The target was a bacterial DUF4329 domain-containing protein: MLAALTLIALSLLLHGPTATLPPQSEHAAALQWLARAQRLSFATDREYCGYLGRTAEGEIGFTQMQRGGHDGCTPLLPDTGLKLIASMHTHGAYDPDVPAEFPTALDIASDAREGVNGYISTPGGRLWYVDGTAQVAIQLCGLGCMPQDPAFHAGDDGPIRMTYSRAQLLRLEASH

The starting binder was a nanobody, numbered sequentially along its chain: EVQLVESGGGLVQAGGSLRLSCVASGIIKESYLNAWYRQPPGNERDWVATIFNEITMYADSVKGRFTVSRDNAKNTLYLQMNSLEPEDTATYYCWDARNLIWGQGTLVTVSS

All structures, gains, losses and neutral effects described here were computed rather than measured.

## Step 1

Binder lysine 29 to tryptophan was paired with tryptophan 95 to isoleucine. The lysine had touched target Thr18, and the tryptophan target Met162 and Thr163. With both mutations introduced, predicted affinity fell sharply, and the starting design remained the current lead. The variant could not be placed reliably, perhaps because isoleucine covered Met162 less well than a broad ring.

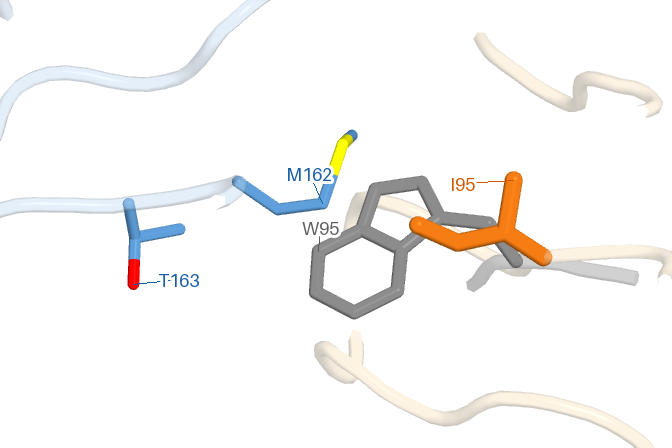
Tryptophan 95 (old side chain, gray) to isoleucine (new, orange), with target Met162 and Thr163 (blue). Dashes in these pictures mark polar contacts in a single prediction; the text follows the consensus of the predictions, so the two can differ.

## Step 2

Isoleucine 28 to tyrosine came with isoleucine 55 to valine. Only binder Ile55 had steady contacts, with target Ala28 and Leu31. The pair was predicted to disfavor binding. No dependable complex emerged, though the shorter valine may have reached those nonpolar side chains less well.

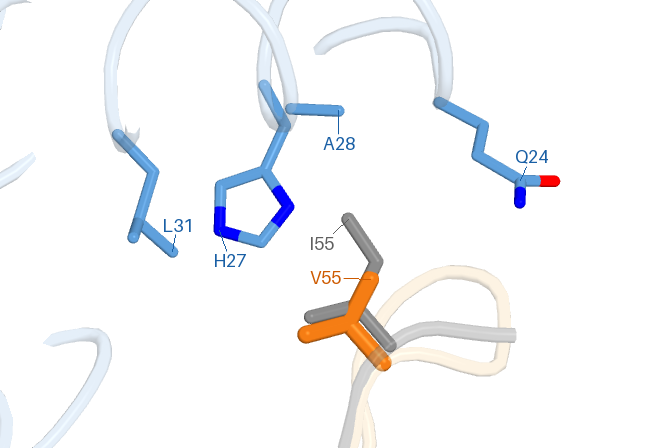
Isoleucine 55 to valine, near target Gln24, His27, Ala28 and Leu31.

## Step 3

Phenylalanine 52 to glycine and asparagine 53 to leucine altered the binder's CDR2 loop. The ring had rested against target Leu21, Pro22 and His27, and the asparagine against Gln24. In the predictions, this binder underperformed the current lead. Its placement was uncertain, with loss of the ring a plausible cause.

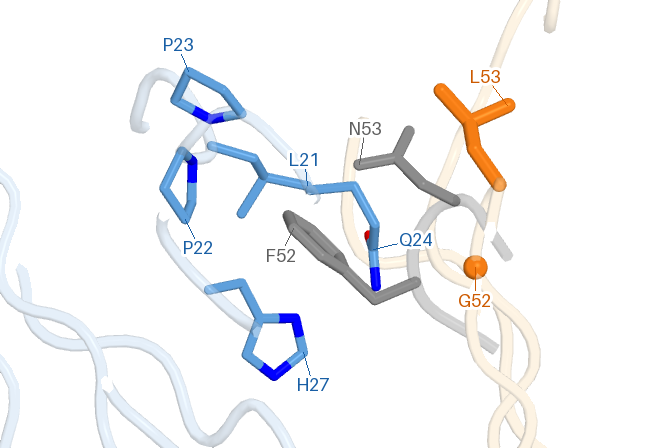
Phenylalanine 52 to glycine and asparagine 53 to leucine, with target Leu21, Pro22, Gln24 and His27.

## Step 4

Asparagine 53 to leucine was next combined with arginine 98 to lysine. The asparagine had contacted target Gln24, while the arginine grazed target Thr18, Ala19 and Leu21. Computed affinity held about steady, and neither mutation was kept. Leucine still met Gln24, and lysine hydrogen-bonded to the Ala19 backbone without evident net benefit. This tolerance suggested that the missing ring had caused the loss in step 3.

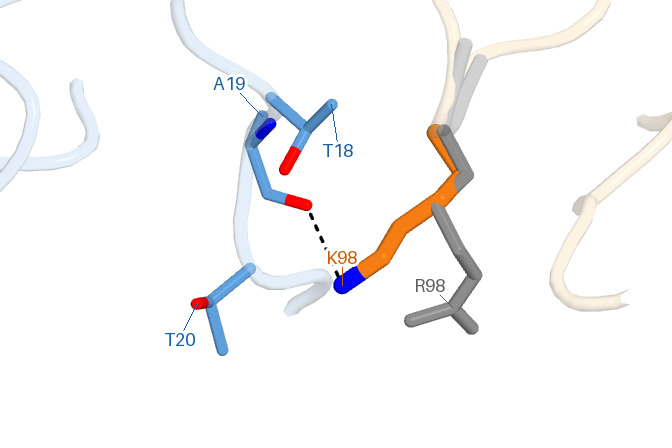
Arginine 98 to lysine, beside target Thr18, Ala19 and Thr20.

## Step 5

Lysine 29 to isoleucine accompanied methionine 57 to threonine. The lysine had met target Thr18, and the methionine target Cys141 and Cys145. Together the mutations disfavored modelled binding. New contacts could not be assigned, but short, polar threonine may have suited the cysteines less than flexible, nonpolar methionine.

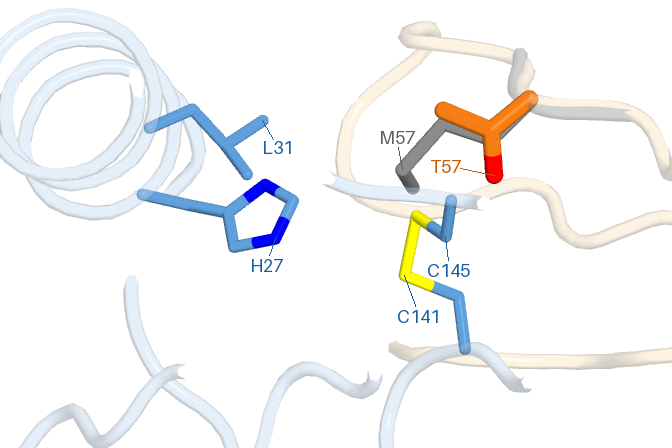
Methionine 57 to threonine, overlaid on the earlier pose, with target Cys141 and Cys145.

## Step 6

The mutations were isoleucine 28 to glycine and leucine 100 to isoleucine. Binder Ile28 had no stable partner, while Leu100 lay against target Ile138 and Thr163. The variant was predicted to trail the current lead, and its position was unresolved. Glycine may have loosened CDR1, or isoleucine's branching may have fitted poorly.

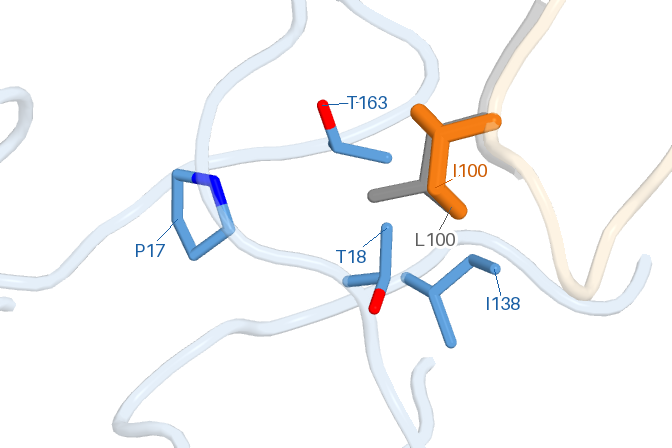
Leucine 100 to isoleucine, near target Ile138 and Thr163.

## Step 7

Phenylalanine 52 to tryptophan was joined by glutamate 54 to glycine. The former residues had touched target Leu21, Pro22 and His27, and target Gln24, respectively. With these mutations, expected affinity fell. No reliable structure showed whether the larger ring or the lost glutamate was responsible.

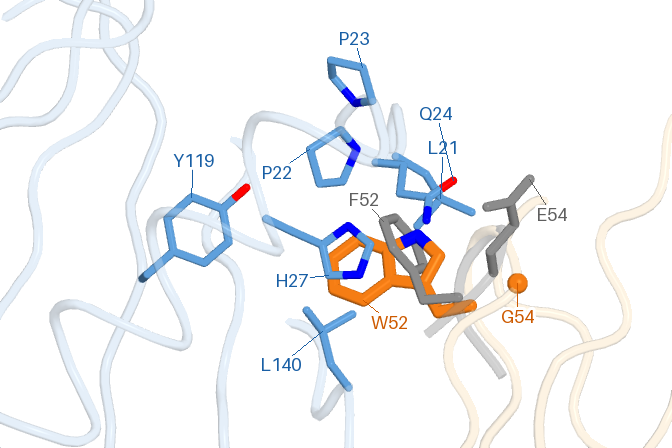
Phenylalanine 52 to tryptophan and glutamate 54 to glycine, with target Leu21, Pro22, Gln24 and His27.

## Step 8

Tyrosine 32 to phenylalanine was tried with tryptophan 95 to isoleucine. The tyrosine had leaned on target Leu21, and the tryptophan on target Met162 and Thr163. The pair strongly disfavored predicted binding and gave no trustworthy pose. The resemblance to step 1 pointed toward the shared loss of binder Trp95, without isolating it.

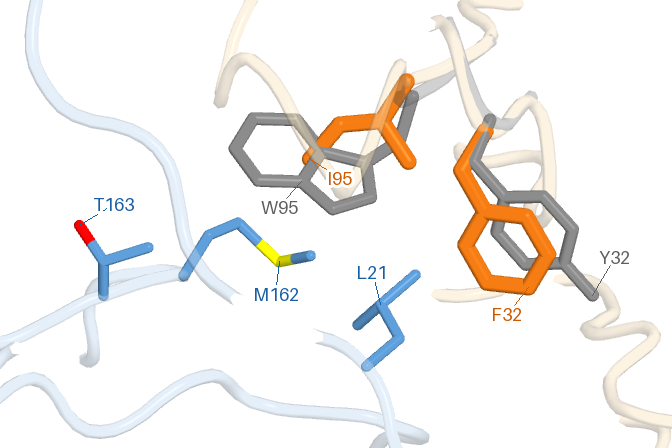
Tyrosine 32 to phenylalanine and tryptophan 95 to isoleucine, overlaid on the earlier pose, with target Leu21, Met162 and Thr163.

## Step 9

Phenylalanine 52 to tyrosine came with asparagine 53 to glycine. The ring had contacted target Leu21, Pro22 and His27, and the asparagine target Gln24. This binder was predicted to outperform the current lead, and both mutations were carried forward. Tyrosine retained the ring's partners, while glycine only brushed Gln24. The contacts did not explain the gain, though glycine may have let the loop settle more easily.

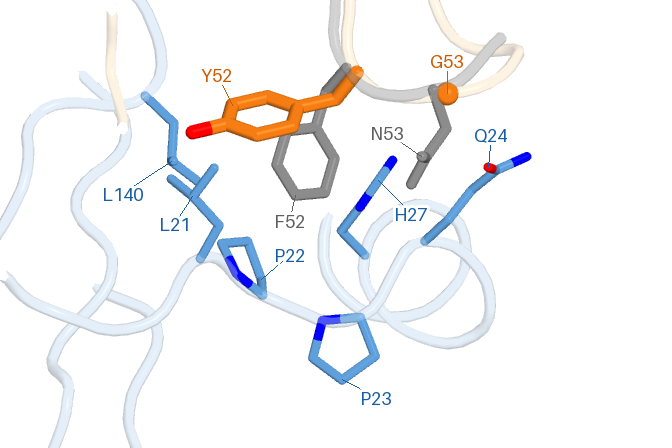
Phenylalanine 52 to tyrosine and asparagine 53 to glycine, with target Leu21, Pro22, Gln24 and His27.

## Step 10

Glycine 53 to threonine was paired with arginine 98 to lysine. The glycine had grazed target Gln24, and the arginine target Thr18 and Leu21. With both introduced, computed affinity dropped steeply. The binding arrangement was uncertain. Because step 4 had tolerated this lysine alongside leucine 53, threonine's branching close to the backbone was the likelier problem.

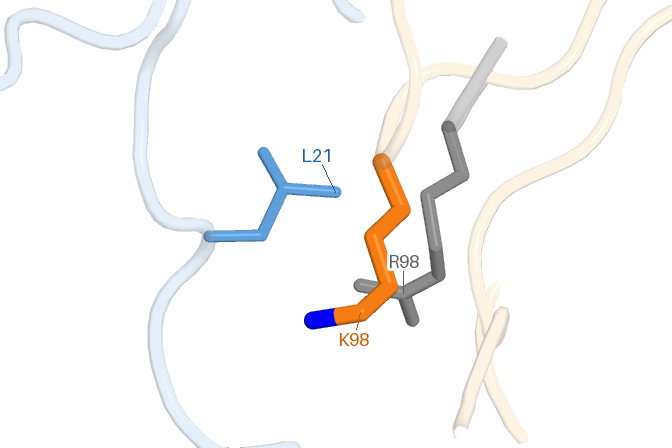
Arginine 98 to lysine, beside target Leu21.

## Step 11

Glycine 53 to serine accompanied tryptophan 95 to leucine. The glycine had skimmed target Gln24, and the tryptophan rested on target Met162. The mutations were predicted to disfavor binding heavily, and no clear pose emerged. Once again, a smaller aliphatic residue seemed a poor substitute for tryptophan, although serine may have contributed.

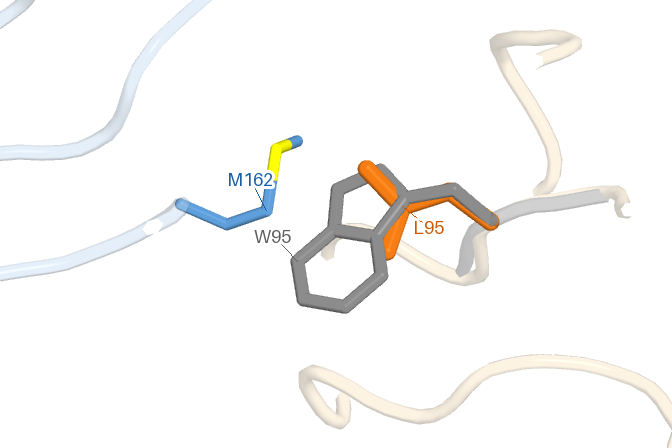
Tryptophan 95 to leucine, overlaid on the earlier pose, with target Met162.

## Step 12

Tyrosine 32 to phenylalanine was combined with arginine 98 to tyrosine. Binder Tyr32 had contacted target Leu21, and the arginine lightly touched target Thr18 and Leu21. The modelled binder fell far behind the current lead and could not be positioned reliably. Either the lost hydroxyl or the added ring could have been responsible.

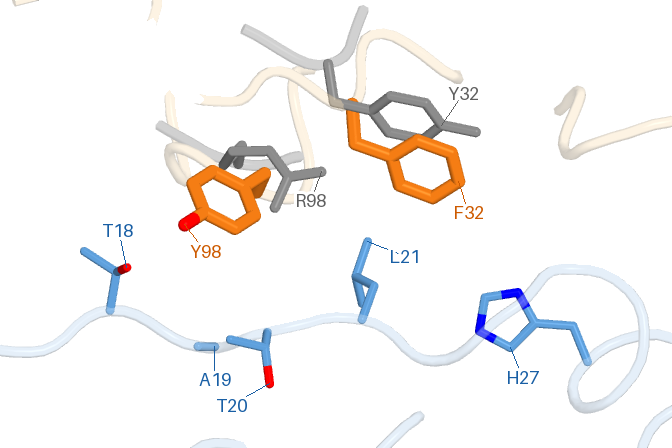
Tyrosine 32 to phenylalanine and arginine 98 to tyrosine, near target Thr18, Ala19 and Leu21.

## Step 13

Threonine 56 to lysine came with leucine 100 to glutamine. The threonine had no steady contact, and the leucine touched target Thr163. With both introduced, predicted affinity rose sharply, and this design became the current lead.

Glutamine lay against target His15 and hydrogen-bonded to its backbone and to Thr163, while lysine found no stable partner. The binder shifted: its Tyr32 reached target Thr18, its Leu33 met target Leu140, and its Tyr52 hydrogen-bonded to target His27, although its Ile55 left target Ala28. Glutamine's amide plausibly bridged polar groups that leucine could not bond to, but neither mutation was tested alone.

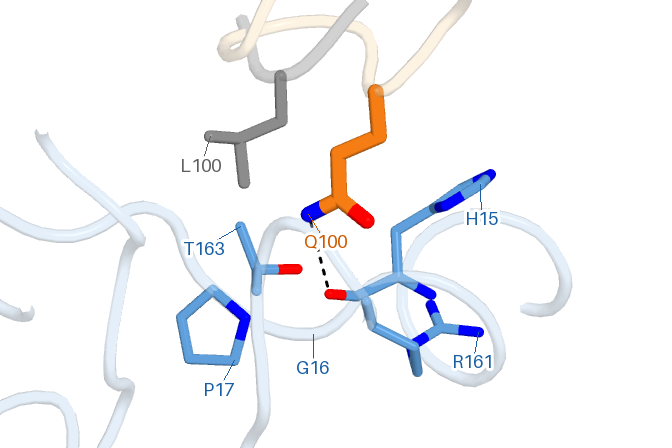
Leucine 100 to glutamine, with target His15 and Thr163.

## Step 14

Leucine 33 to methionine was paired with arginine 98 to threonine. The leucine had sat against target Leu21 and Leu140, and the arginine grazed target Thr18. The pair strongly disfavored computed binding. Methionine traded Leu21 for target His27, and threonine brushed Leu21. The binder moved, losing its Tyr32 contact with Thr18 and its Tyr52 bond to His27. New contacts, including a Tyr52 bond to the target's Pro22 backbone, apparently did not compensate.

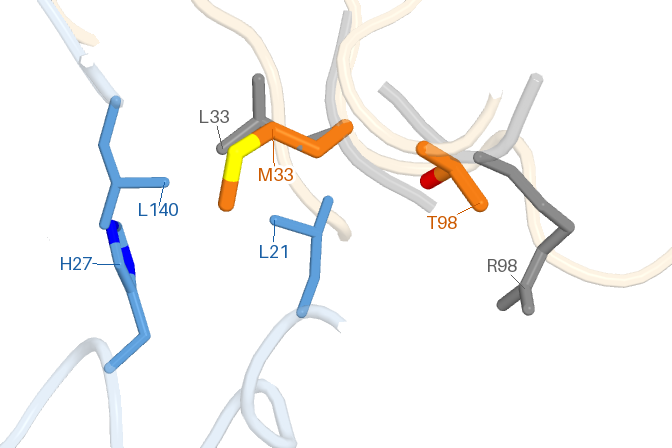
Leucine 33 to methionine and arginine 98 to threonine, with the old binder overlaid on the new pose, near target Leu21, His27 and Leu140.

## Step 15

Leucine 33 to methionine was tried with glutamine 100 to leucine. Binder Leu33 had touched target Leu21 and Leu140, and the glutamine bonded to target His15 and Thr163. The variant was predicted to underperform the current lead by far. In a shifted pose, methionine had no steady partner, and leucine met target Ile138 and Thr163 without hydrogen bonds. Binder Tyr52 again swapped its bond from target His27 to Pro22. Both mutations may have contributed.

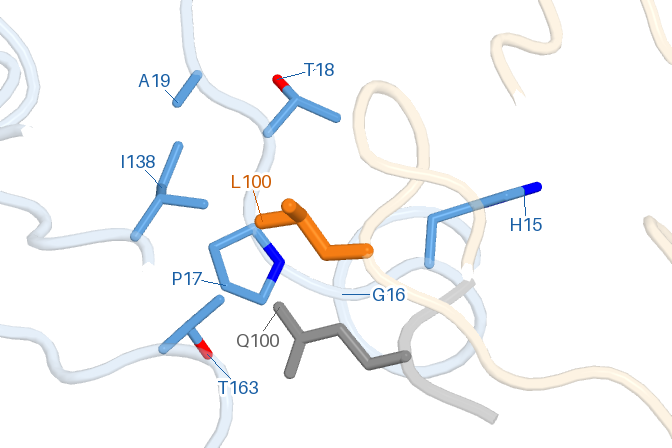
Glutamine 100 to leucine, with target His15, Ile138 and Thr163.

## Step 16

Isoleucine 55 to serine accompanied asparagine 99 to arginine. The isoleucine had rested on target Gln24 and His27, while the asparagine had no lasting contact. These mutations greatly disfavored modelled binding. Serine hydrogen-bonded to Gln24, and arginine stayed unengaged. Bonds to the target's Pro17 and Pro22 backbones appeared, but binder Tyr52 lost its His27 bond, and binder Tyr32 and Met57 left target Thr18 and Leu140, respectively. Extra hydrogen bonds seemingly could not replace the lost packing.

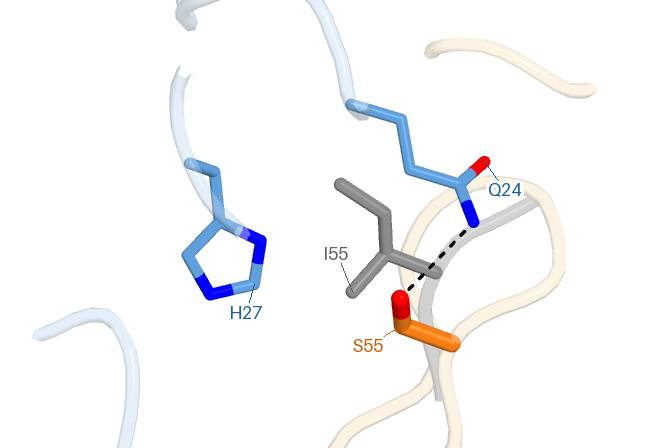
Isoleucine 55 to serine, beside target Gln24 and His27.

## Step 17

Tyrosine 52 to serine was combined with glutamine 100 to leucine. The tyrosine had covered target Leu21, His27 and Leu140 and bonded to His27, while the glutamine bonded to target His15 and Thr163. Predictions put this binder far below the current lead. Serine kept a His27 bond, but leucine merely touched Thr163, and the pose shifted. Losing the ring's packing and the amide's bonds probably accounted for the drop.

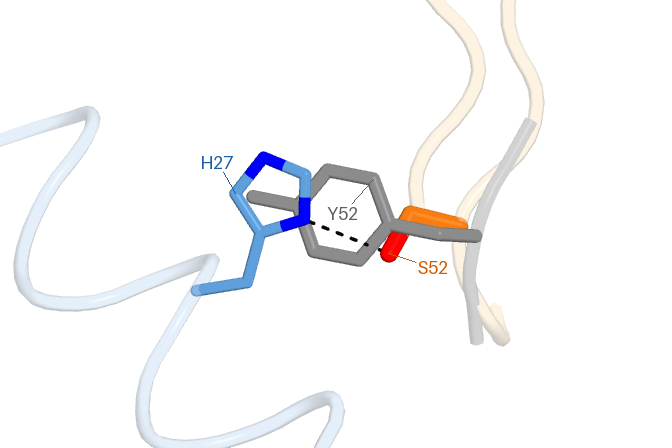
Tyrosine 52 to serine, with the old binder overlaid on the new pose, beside target His27.

## Step 18

Threonine 50 to tryptophan came with isoleucine 55 to phenylalanine. The threonine had touched target Leu140 and hydrogen-bonded to its backbone, and the isoleucine met target Gln24 and His27. With both introduced, expected affinity fell steeply. No dependable complex was obtained, possibly because the rings crowded the interface and threonine's bond was gone.

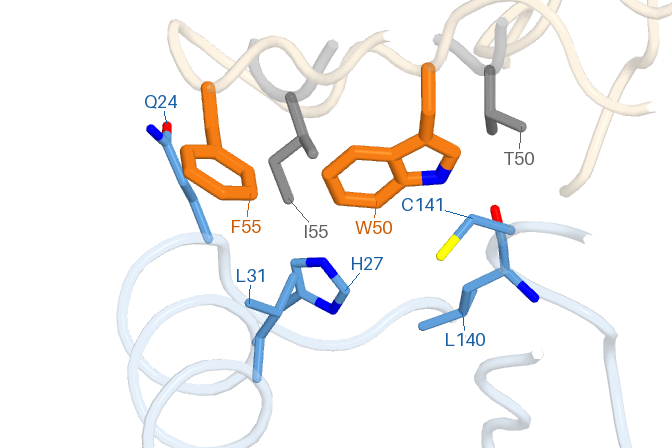
Threonine 50 to tryptophan and isoleucine 55 to phenylalanine, near target Gln24, His27 and Leu140.

## The resulting design

The best design came from step 13 and was predicted to bind far better than the start, with a confidently modelled interface. It carried phenylalanine 52 to tyrosine, asparagine 53 to glycine, threonine 56 to lysine and leucine 100 to glutamine.

Its sequence was: EVQLVESGGGLVQAGGSLRLSCVASGIIKESYLNAWYRQPPGNERDWVATIYGEIKMYADSVKGRFTVSRDNAKNTLYLQMNSLEPEDTATYYCWDARNQIWGQGTLVTVSS

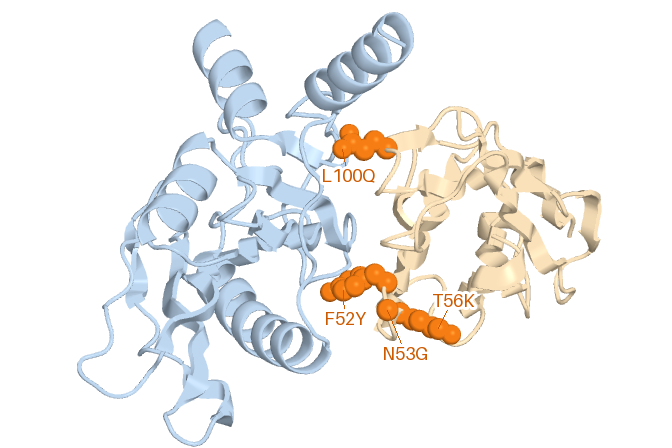
The whole final complex, with the target pale blue, the binder pale orange and the mutated side chains as orange spheres.

## What the predictions favored

The predictions favored nonpolar packing supported by well-placed hydrogen bonds. Binder position 52 suited a tyrosine, covering target Leu21 and Leu140 while bonding to His27. Binder position 100 suited a glutamine linking the target's His15 backbone and Thr163. Binder Trp95, Tyr37 and Trp102 supplied aromatic surfaces for target Met162, and binder Tyr32 lay along target Thr18, Ala19 and Leu21, bonding to the Ala19 backbone.

Nonpolar binder residues filled out the interface: Leu33 against target Leu21 and Leu140, Ile55 against target Gln24 and His27, and Met57 and Trp47 around target Cys141. The binder's small Thr50 bonded to the Leu140 backbone.

Because mutations came in pairs, individual preferences remained inferences. The predictions disfavored designs that removed the rings at binder positions 52 or 95, dropped the hydroxyl at 32, put methionine at 33 or threonine at 53, shortened 55 or 57, returned 100 to leucine, or added bulkier rings at 50, 52 or 55.